# Mutating a minibinder against the flagellar secretion chaperone FliS

Target, FliS from Bacillaceae: MEFLTEEAVYKKTPQQLTALLYEGLINSLEEAIASTKKGDYIHANKRLQKANDILRRLGVGLKYDAGIIAHQLDALYNYMAERLIDANVKKDVAMMEEVLTIAKDIANAWNEALKKQPTTNVAAKKAAAYEQFIMTE

Starting binder, 90 residues: SPRNSVSVDIFEDDDGDIVVEVIYTIDDDSPEARRRVLMMAGFFAALFFPFILSLYGEDEIADVRVRIRIDREDGSTTATVTLIFVRPRR

In silico complex, binder last:
């Protein structure tokens, strides 16, 4: 019980978990591009499948109330996934690199946002909420 | 190859509202670049909505206002996306 409480304090934020998904997406795309250039289409297909799985996870994780916001975010992730399917069929490295550019731009924006928040902001906010809860008992 | 750049700033304004400013530039001023910049601007506007709600909590935000401006220069296209997260009035 005490170990779980301490572990909760060091838990990654949702924003940090999203950054890991972007990193995985970029790595999978870079490997797929390299494999396609070598003619290793079996490996390229596996890496593109992983890239598309990550895009699906990014879309599913958008639970901000169903509606227009979730739909707008989903639209870009779905566009990227459909482009990768087409690129894989055509063995088109340029299409894969287009998606990689979008992924890198998104990841860079996200990581810039992470830098702008205080490093302890989420932890401090959680700690303040916990202390307030204790005091009201 | 063209060089893209993105910068993000997050701050509280004088009214206590939370402002997110995203500046996204493509080193290309073609119609294709304008279409890409506009698509990315819309995505960034939608992306940072949940970022702020997750950070501050939905109960701390009363309204969200979005402005997108597209500027073209010789050789580049820039989107400035401004989100203002209005805090509840007291």

The site was a largely helical surface of FliS, including L73, L76, Y77 and the stretch from E98 to K116, flanked by the loop around Y64 and I69. The binder faced it with its first helix and two strands. All structures and binding outcomes here came from computational prediction, not from measurement.

Each mutant was made from the best design so far, the incumbent, and compared with it. Mutations always refer to binder residues.

## 1. Y24H+F48I+Y56M

For Y24H+F48I+Y56M, predicted affinity declined sharply. Binder Y24 had hydrogen-bonded to target D105, and F48 had rested on target A109, W110 and A113, while Y56 only grazed the target. The mutant could not be placed reliably. Shrinking F48 may have left a hydrophobic patch underfilled, but the mutations were not separated. The starting design stayed the incumbent.

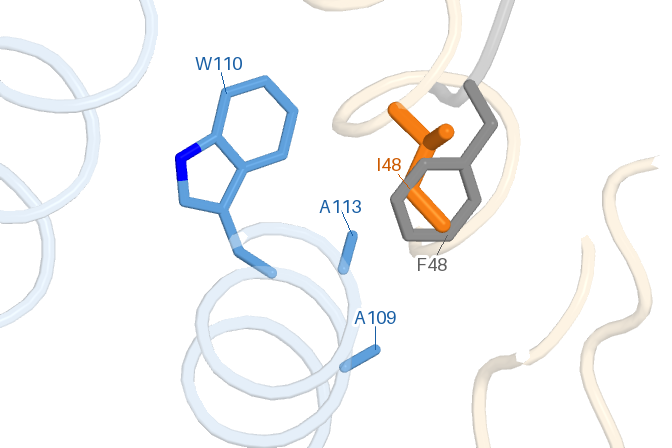
F48I laid onto the earlier pose beside target A109, W110 and A113, with the old side chain gray, the new one orange and target residues blue. Here and below, any dashes link polar atoms that lie close in one sampled model; the text follows the consensus of the predictions, so the two can differ.

## 2. A46E+L55I

Modelled against the target, A46E+L55I showed a gain in affinity. Binder A46 had touched only target L73. E46 lay against target A70, Q72 and L73 and hydrogen-bonded to the backbone of H71, Q72 and L73. These residues sit where a loop enters a helix, and a carboxylate suits the exposed backbone NH groups typical of such a spot.

Binder I55 kept the leucine's contact with target Q117 but lost a backbone hydrogen bond to target K125, and binder F51 now also reached Q117. The glutamate seemed the likelier source of the gain, though it was not tested alone. This mutant became the incumbent.

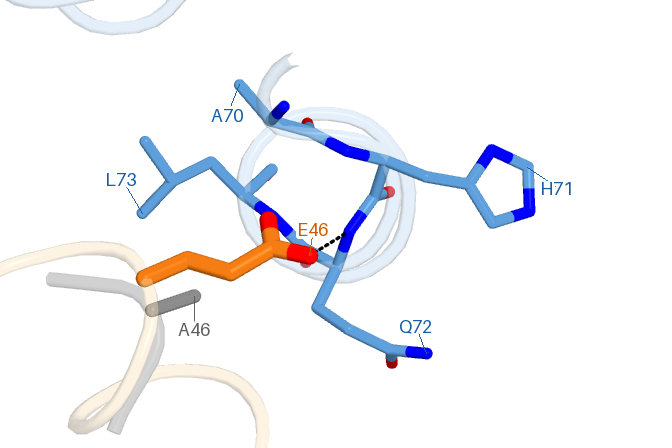
A46E with target A70, H71, Q72 and L73.

## 3. N4S+L53I

The computed binding call for N4S+L53I was essentially no change. On the binder's first strand, S4 kept the asparagine's hydrogen bond to target D105 but lost its packing there, which binder V6 picked up. Position 53 had no lasting target contact with either side chain. A small polar residue appeared sufficient at position 4. Neither mutation was kept.

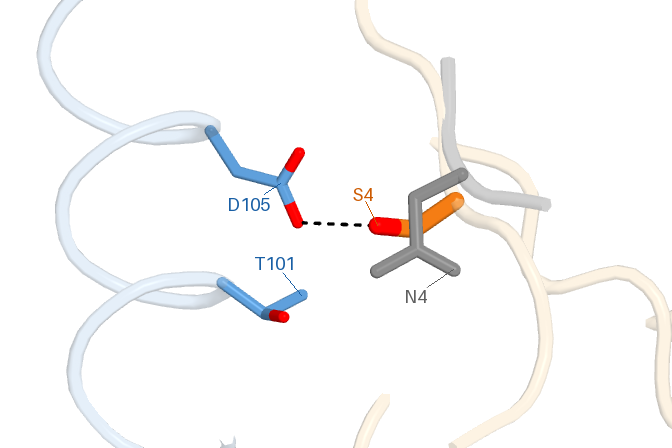
N4S with target T101 and D105.

## 4. V8A+E46Q

V8A+E46Q rendered the binder far less sticky in the prediction. Binder V8 had nestled against target A109, E112 and A113, and alanine offers less surface there. Glutamine has the reach of E46 but lacks the charge that probably strengthened its bonds to the target backbone. No dependable pose emerged, and either mutation could have been responsible. The incumbent stood.

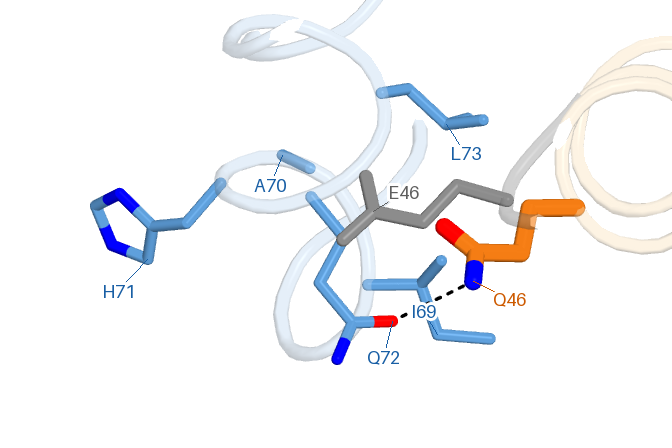
E46Q with target I69, A70, H71, Q72 and L73.

## 5. N4S+L53I+S54D

With N4S+L53I+S54D, the binder was expected to bind about as before. Binder S4 and I53 behaved as in mutant 3. The additional mutation, S54D, exchanged a hydrogen bond to target Q15 for a glancing contact, which suggested that this bond contributed little. The mutant was not carried forward.

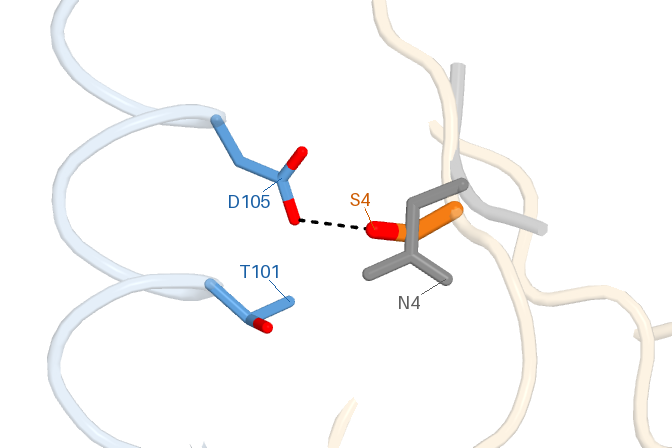
N4S with target T101 and D105.

## 6. M40I+S54L

For M40I+S54L, modelled affinity fell steeply. Binder M40 had leaned on target I102, and S54 had bonded to target Q15. The mutant had no reliable pose. Since mutant 5 had tolerated losing the Q15 bond, more plausible causes were a greasy leucine at that polar spot or a branched isoleucine fitting worse than flexible methionine. The incumbent was retained.

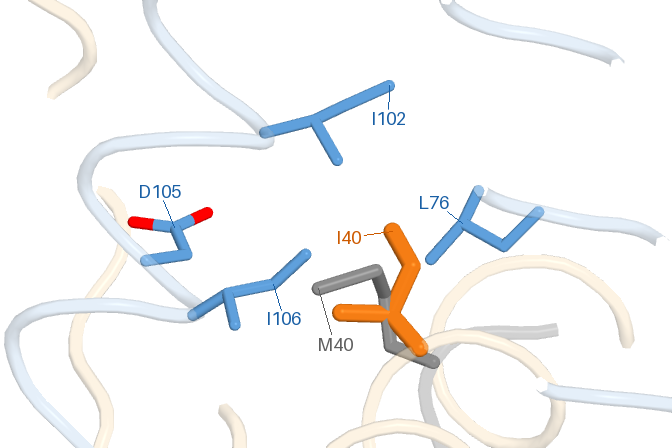
M40I laid onto the earlier pose beside target L76, I102, D105 and I106.

## 7. V8I+M40K+E60D

Variant V8I+M40K+E60D showed a large loss in predicted affinity, and its placement was uncertain. V8I added bulk against target A109, E112 and A113, while M40K brought a charge to the hydrophobic contact with target I102. Binder E60, in a loop, had made no persistent contact. Suspicion therefore fell on the first two mutations, and all were dropped.

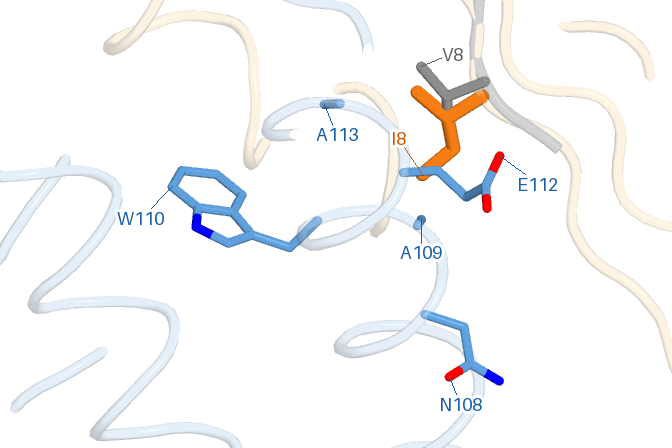
V8I laid onto the earlier pose beside target N108, A109, W110, E112 and A113.

## 8. Y24W+G42E

The predicted call for Y24W+G42E was a large loss. Binder W24 kept the tyrosine's hydrogen bond and packing with target D105, and E42 pressed on target Q72, which glycine had only brushed. Binder M40 gained target L76, while binder R36 lost its salt bridge to target E98. These modest shifts did not clearly explain so large a drop. The incumbent stayed.

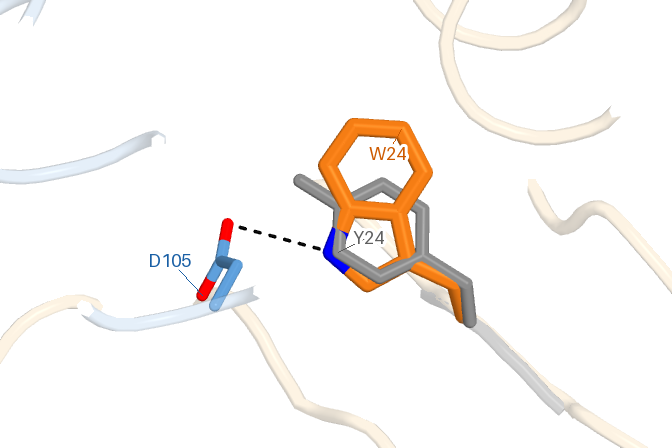
Y24W with target D105.

## 9. R36E+M39K+E46Y

R36E+M39K+E46Y left the binder much less sticky in the model, with no trustworthy pose. R36E turned the partner of target E98 into a like charge. M39K put a charge where methionine had covered target L76, and E46Y replaced the backbone-binding carboxylate with a bulky ring. Any of these could have been harmful, and none was kept.

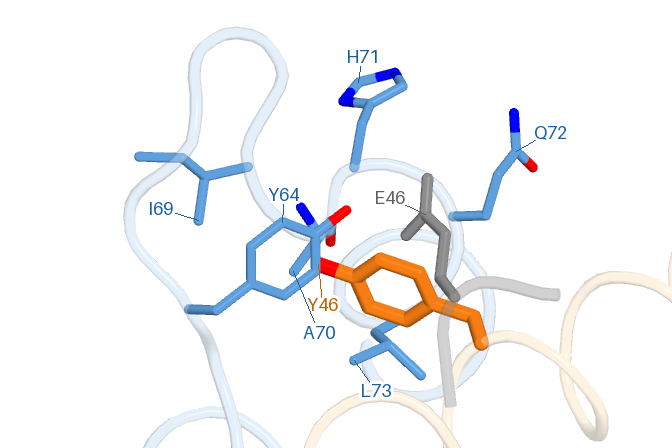
E46Y laid onto the earlier pose beside target Y64, I69, A70, H71, Q72 and L73.

## 10. F44L+I55T

Carrying F44L+I55T, the binder was predicted to bind far less readily. Binder F44 had packed against target A109, which the smaller leucine scarcely reached. T55 gave up the isoleucine's contact with target Q117 and hydrogen-bonded to target Q15 instead.

Elsewhere, binder R36 lost its salt bridge to target E98, M40 left target I102, and E46 lost its bond to the target H71 backbone. Reduced hydrophobic bulk may have loosened the seating of the whole helix. The incumbent was unchanged.

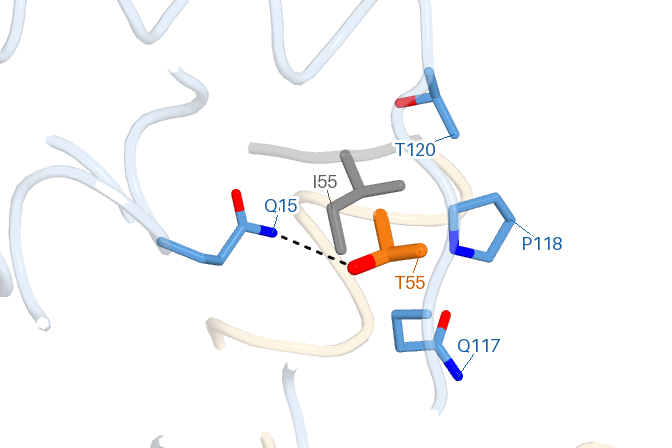
I55T with target Q15, Q117, P118 and T120.

## 11. N4Q+R36E+S54E

For N4Q+R36E+S54E, computed affinity declined heavily, and no convincing pose was found. The mutations lengthened the binder side chains that had bonded to target D105 and Q15, and again set a negative charge opposite target E98. Repulsion at position 36 would fit both this result and mutant 9, but was never isolated. The mutant was discarded.

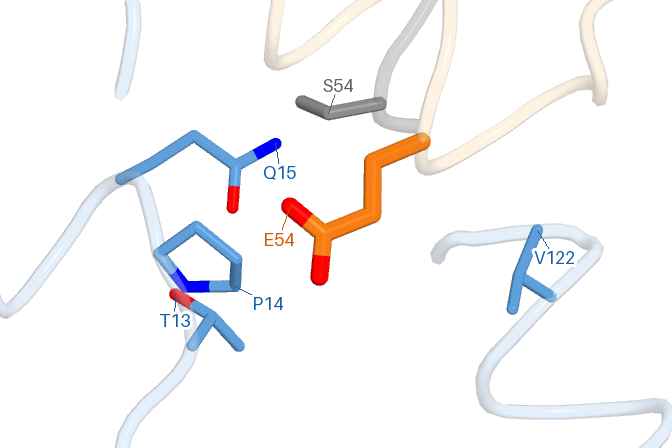
S54E laid onto the earlier pose beside target T13, P14, Q15 and V122.

## 12. F43I+R87G

Modelled against the target, F43I+R87G showed no real change in affinity. Binder I43 kept the phenylalanine's contacts with target L73, L76 and I106, losing Y77 and adding Q72. Loop position 87 stayed off the interface.

Binder L47 gained target I106 and E46 gained a hydrogen bond to target Q72, while M39 and M40 lost their packing on target L76 and I102. The patch apparently accepted an aliphatic residue in place of the ring. The incumbent was kept.

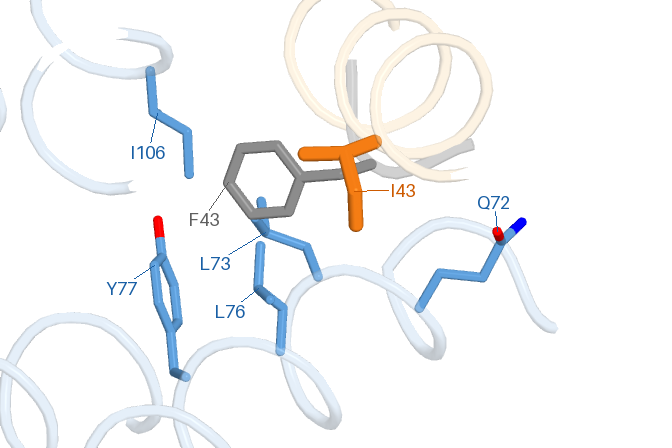
F43I with target Q72, L73, L76, Y77 and I106.

## 13. M39I+E46P+L47W

The computed call for M39I+E46P+L47W was a severe loss, and the binder could not be positioned with confidence. Proline cannot make the side-chain hydrogen bonds of E46 and tends to disrupt helices. Tryptophan may have crowded the space that binder L47 filled against target L73 and W110, and M39I reshaped the contact with target L76. Their shares of the loss were unknown, and none was retained.

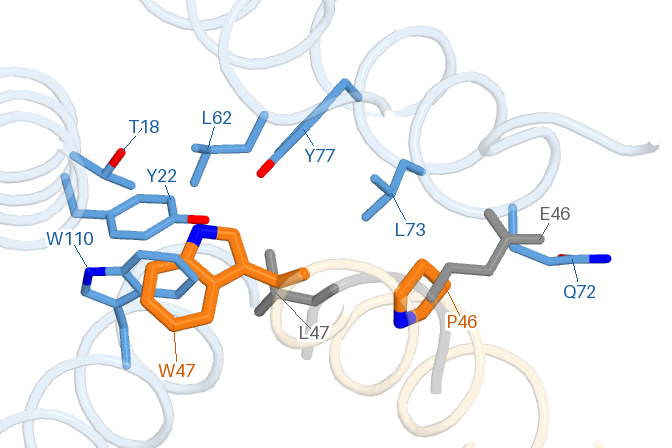
L47W and E46P laid onto the earlier pose beside target T18, Y22, L62, Q72, L73, Y77 and W110.

## 14. F49Y+P50N+S54D

F49Y+P50N+S54D made the binder stickier in the prediction. Binder F49 had contacted only target Y64, whereas Y49 spread across target Y64, D65, A66 and I69 and hydrogen-bonded to the D65 backbone. N50 packed on Y64, which proline had hardly touched. D54 traded the bond to target Q15 for a salt bridge with target K63.

Binder L53 and E58 also settled on Y64, and A45 on I69, though E46 lost packing on target Q72 and F48 on target W110. Removing a helical proline may have let this end of the helix fit the target loop more closely. S54D had made no difference in mutant 5, so any benefit from it probably depended on the accompanying mutations. This mutant became the incumbent.

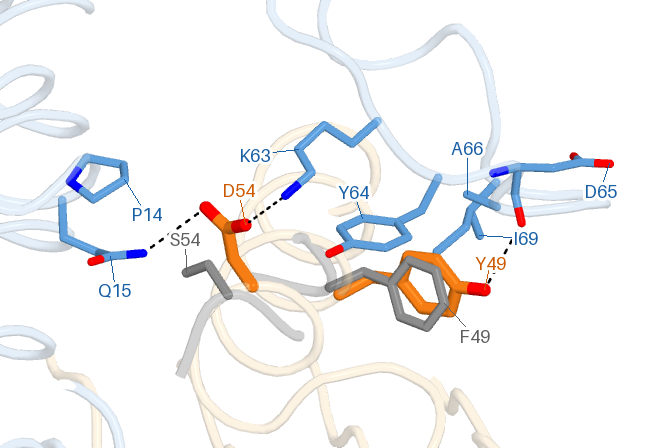
F49Y and S54D with target P14, Q15, K63, Y64, D65, A66 and I69.

## 15. F48V+L53Q+D54F

With F48V+L53Q+D54F, the binder was expected to bind much less readily, and its pose was unresolved. F48V shrank the side chain covering target A109 and A113, L53Q made a contact with target Y64 polar, and D54F removed the charge paired with target K63. As in mutant 1, a smaller residue at position 48 accompanied a large loss without being proven its cause. The incumbent stood.

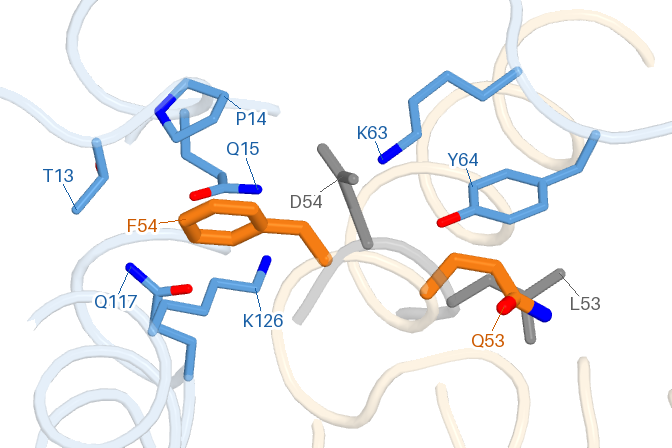
D54F and L53Q laid onto the earlier pose beside target T13, P14, Q15, K63, Y64, Q117 and K126.

## 16. R36G+M39Y

For R36G+M39Y, predicted affinity dropped a long way. Binder R36 had bonded to target Y79, paired with E98 and packed on I102, and glycine kept none of this. Binder Y39 still touched target L76 and bonded to its backbone, but lost the methionine's contact with Y79. Farther along, binder A45 and Y49 both left target I69. A helix-weakening glycine and a bulky ring may have shifted the helix. Neither was kept.

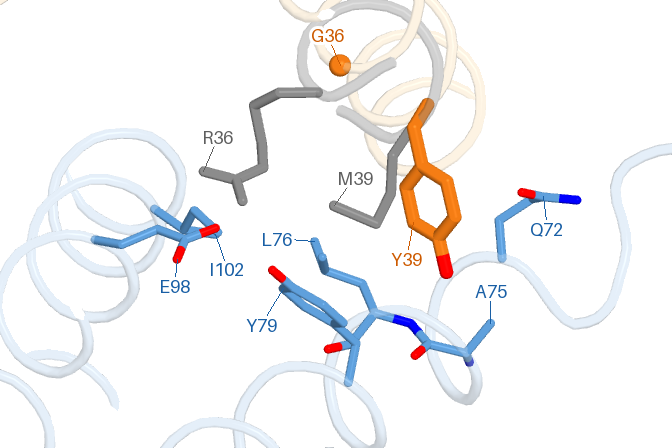
M39Y and R36G with target Q72, A75, L76, Y79, E98 and I102.

## 17. R36L+Y49F

Variant R36L+Y49F showed about the same modelled affinity. Binder L36 retained packing on target I102 but lost the salt bridge to E98 and the bond to Y79. Binder F49 covered the same loop residues as tyrosine without the hydrogen bond to target D65, and N50 lost contact with target Y64. These polar bonds thus appeared dispensable, with packing probably mattering more at both positions. The incumbent stayed.

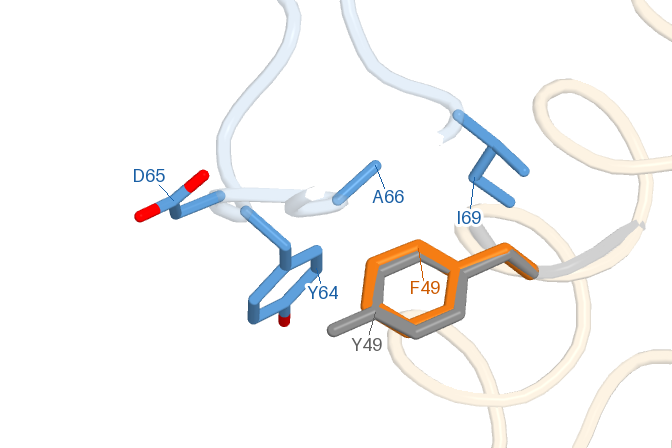
Y49F with target Y64, D65, A66 and I69.

## 18. A45M+L47I+E58R

The predicted call for A45M+L47I+E58R was a large loss. Binder M45 lost the alanine's contact with target I69, while I47 still met target L73 and W110. R58 exchanged packing on target Y64 for a salt bridge with D65.

Binder Y49 lost both its Y64 contact and its bond to the D65 backbone, and R36 lost packing on target E98. E46 and F48 regained target Q72 and W110, respectively. Poorer seating on the target loop plausibly outweighed these gains and the new salt bridge. The mutant was not adopted.

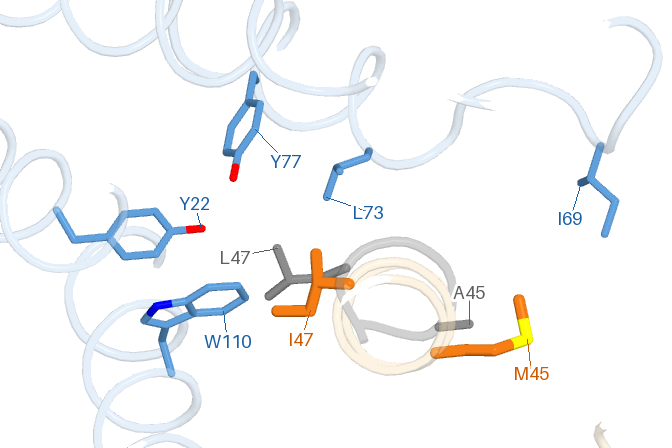
L47I and A45M with target Y22, I69, L73, Y77 and W110.

## The resulting design

The best design was mutant 14, carrying A46E+F49Y+P50N+S54D+L55I. It had a confidently modelled interface and was predicted to bind far better than the starting design.

Final sequence: SPRNSVSVDIFEDDDGDIVVEVIYTIDDDSPEARRRVLMMAGFFAELFYNFILDIYGEDEIADVRVRIRIDREDGSTTATVTLIFVRPRR

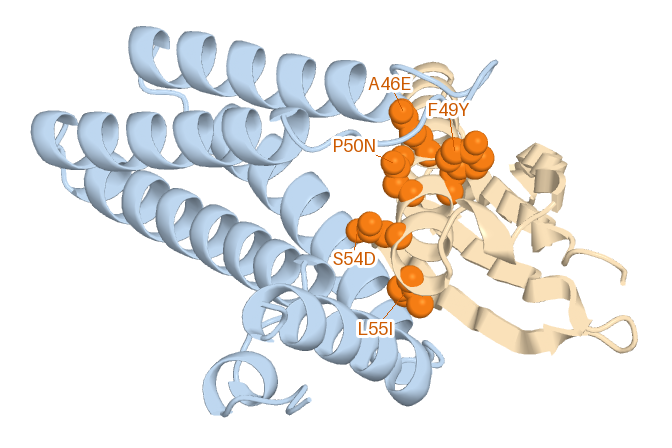
The whole final complex, with the target pale blue, the binder pale orange and side chains that differ from the start as orange spheres.

## What the target wants

The predictions favored a hydrophobic helix face, with binder M39, M40, F43, F44, L47, F48 and F51 covering target L73, L76, I102, I106, A109, W110 and A113. Isoleucine was tolerated at position 43. Alongside, the strands supplied V8 against target A109 and A113, and hydrogen-bonding residues at positions 4 and 24 for target D105.

They also favored glutamate at binder position 46, facing the target backbone from H71 to L73, and close packing on the target loop from K63 to I69. That packing came with alanine at binder position 45, an aromatic ring at 49, asparagine in place of proline at 50 and aspartate at 54. Position 36 accepted arginine or leucine, both of which reached target I102.

The changes to avoid, each seen only in combination with others, were replacing E46, shrinking F44 or F48, resizing V8, putting lysine at 39 or 40, and putting glutamate or glycine at 36. Added hydrogen bonds or salt bridges did not rescue predicted binding when packing was lost elsewhere.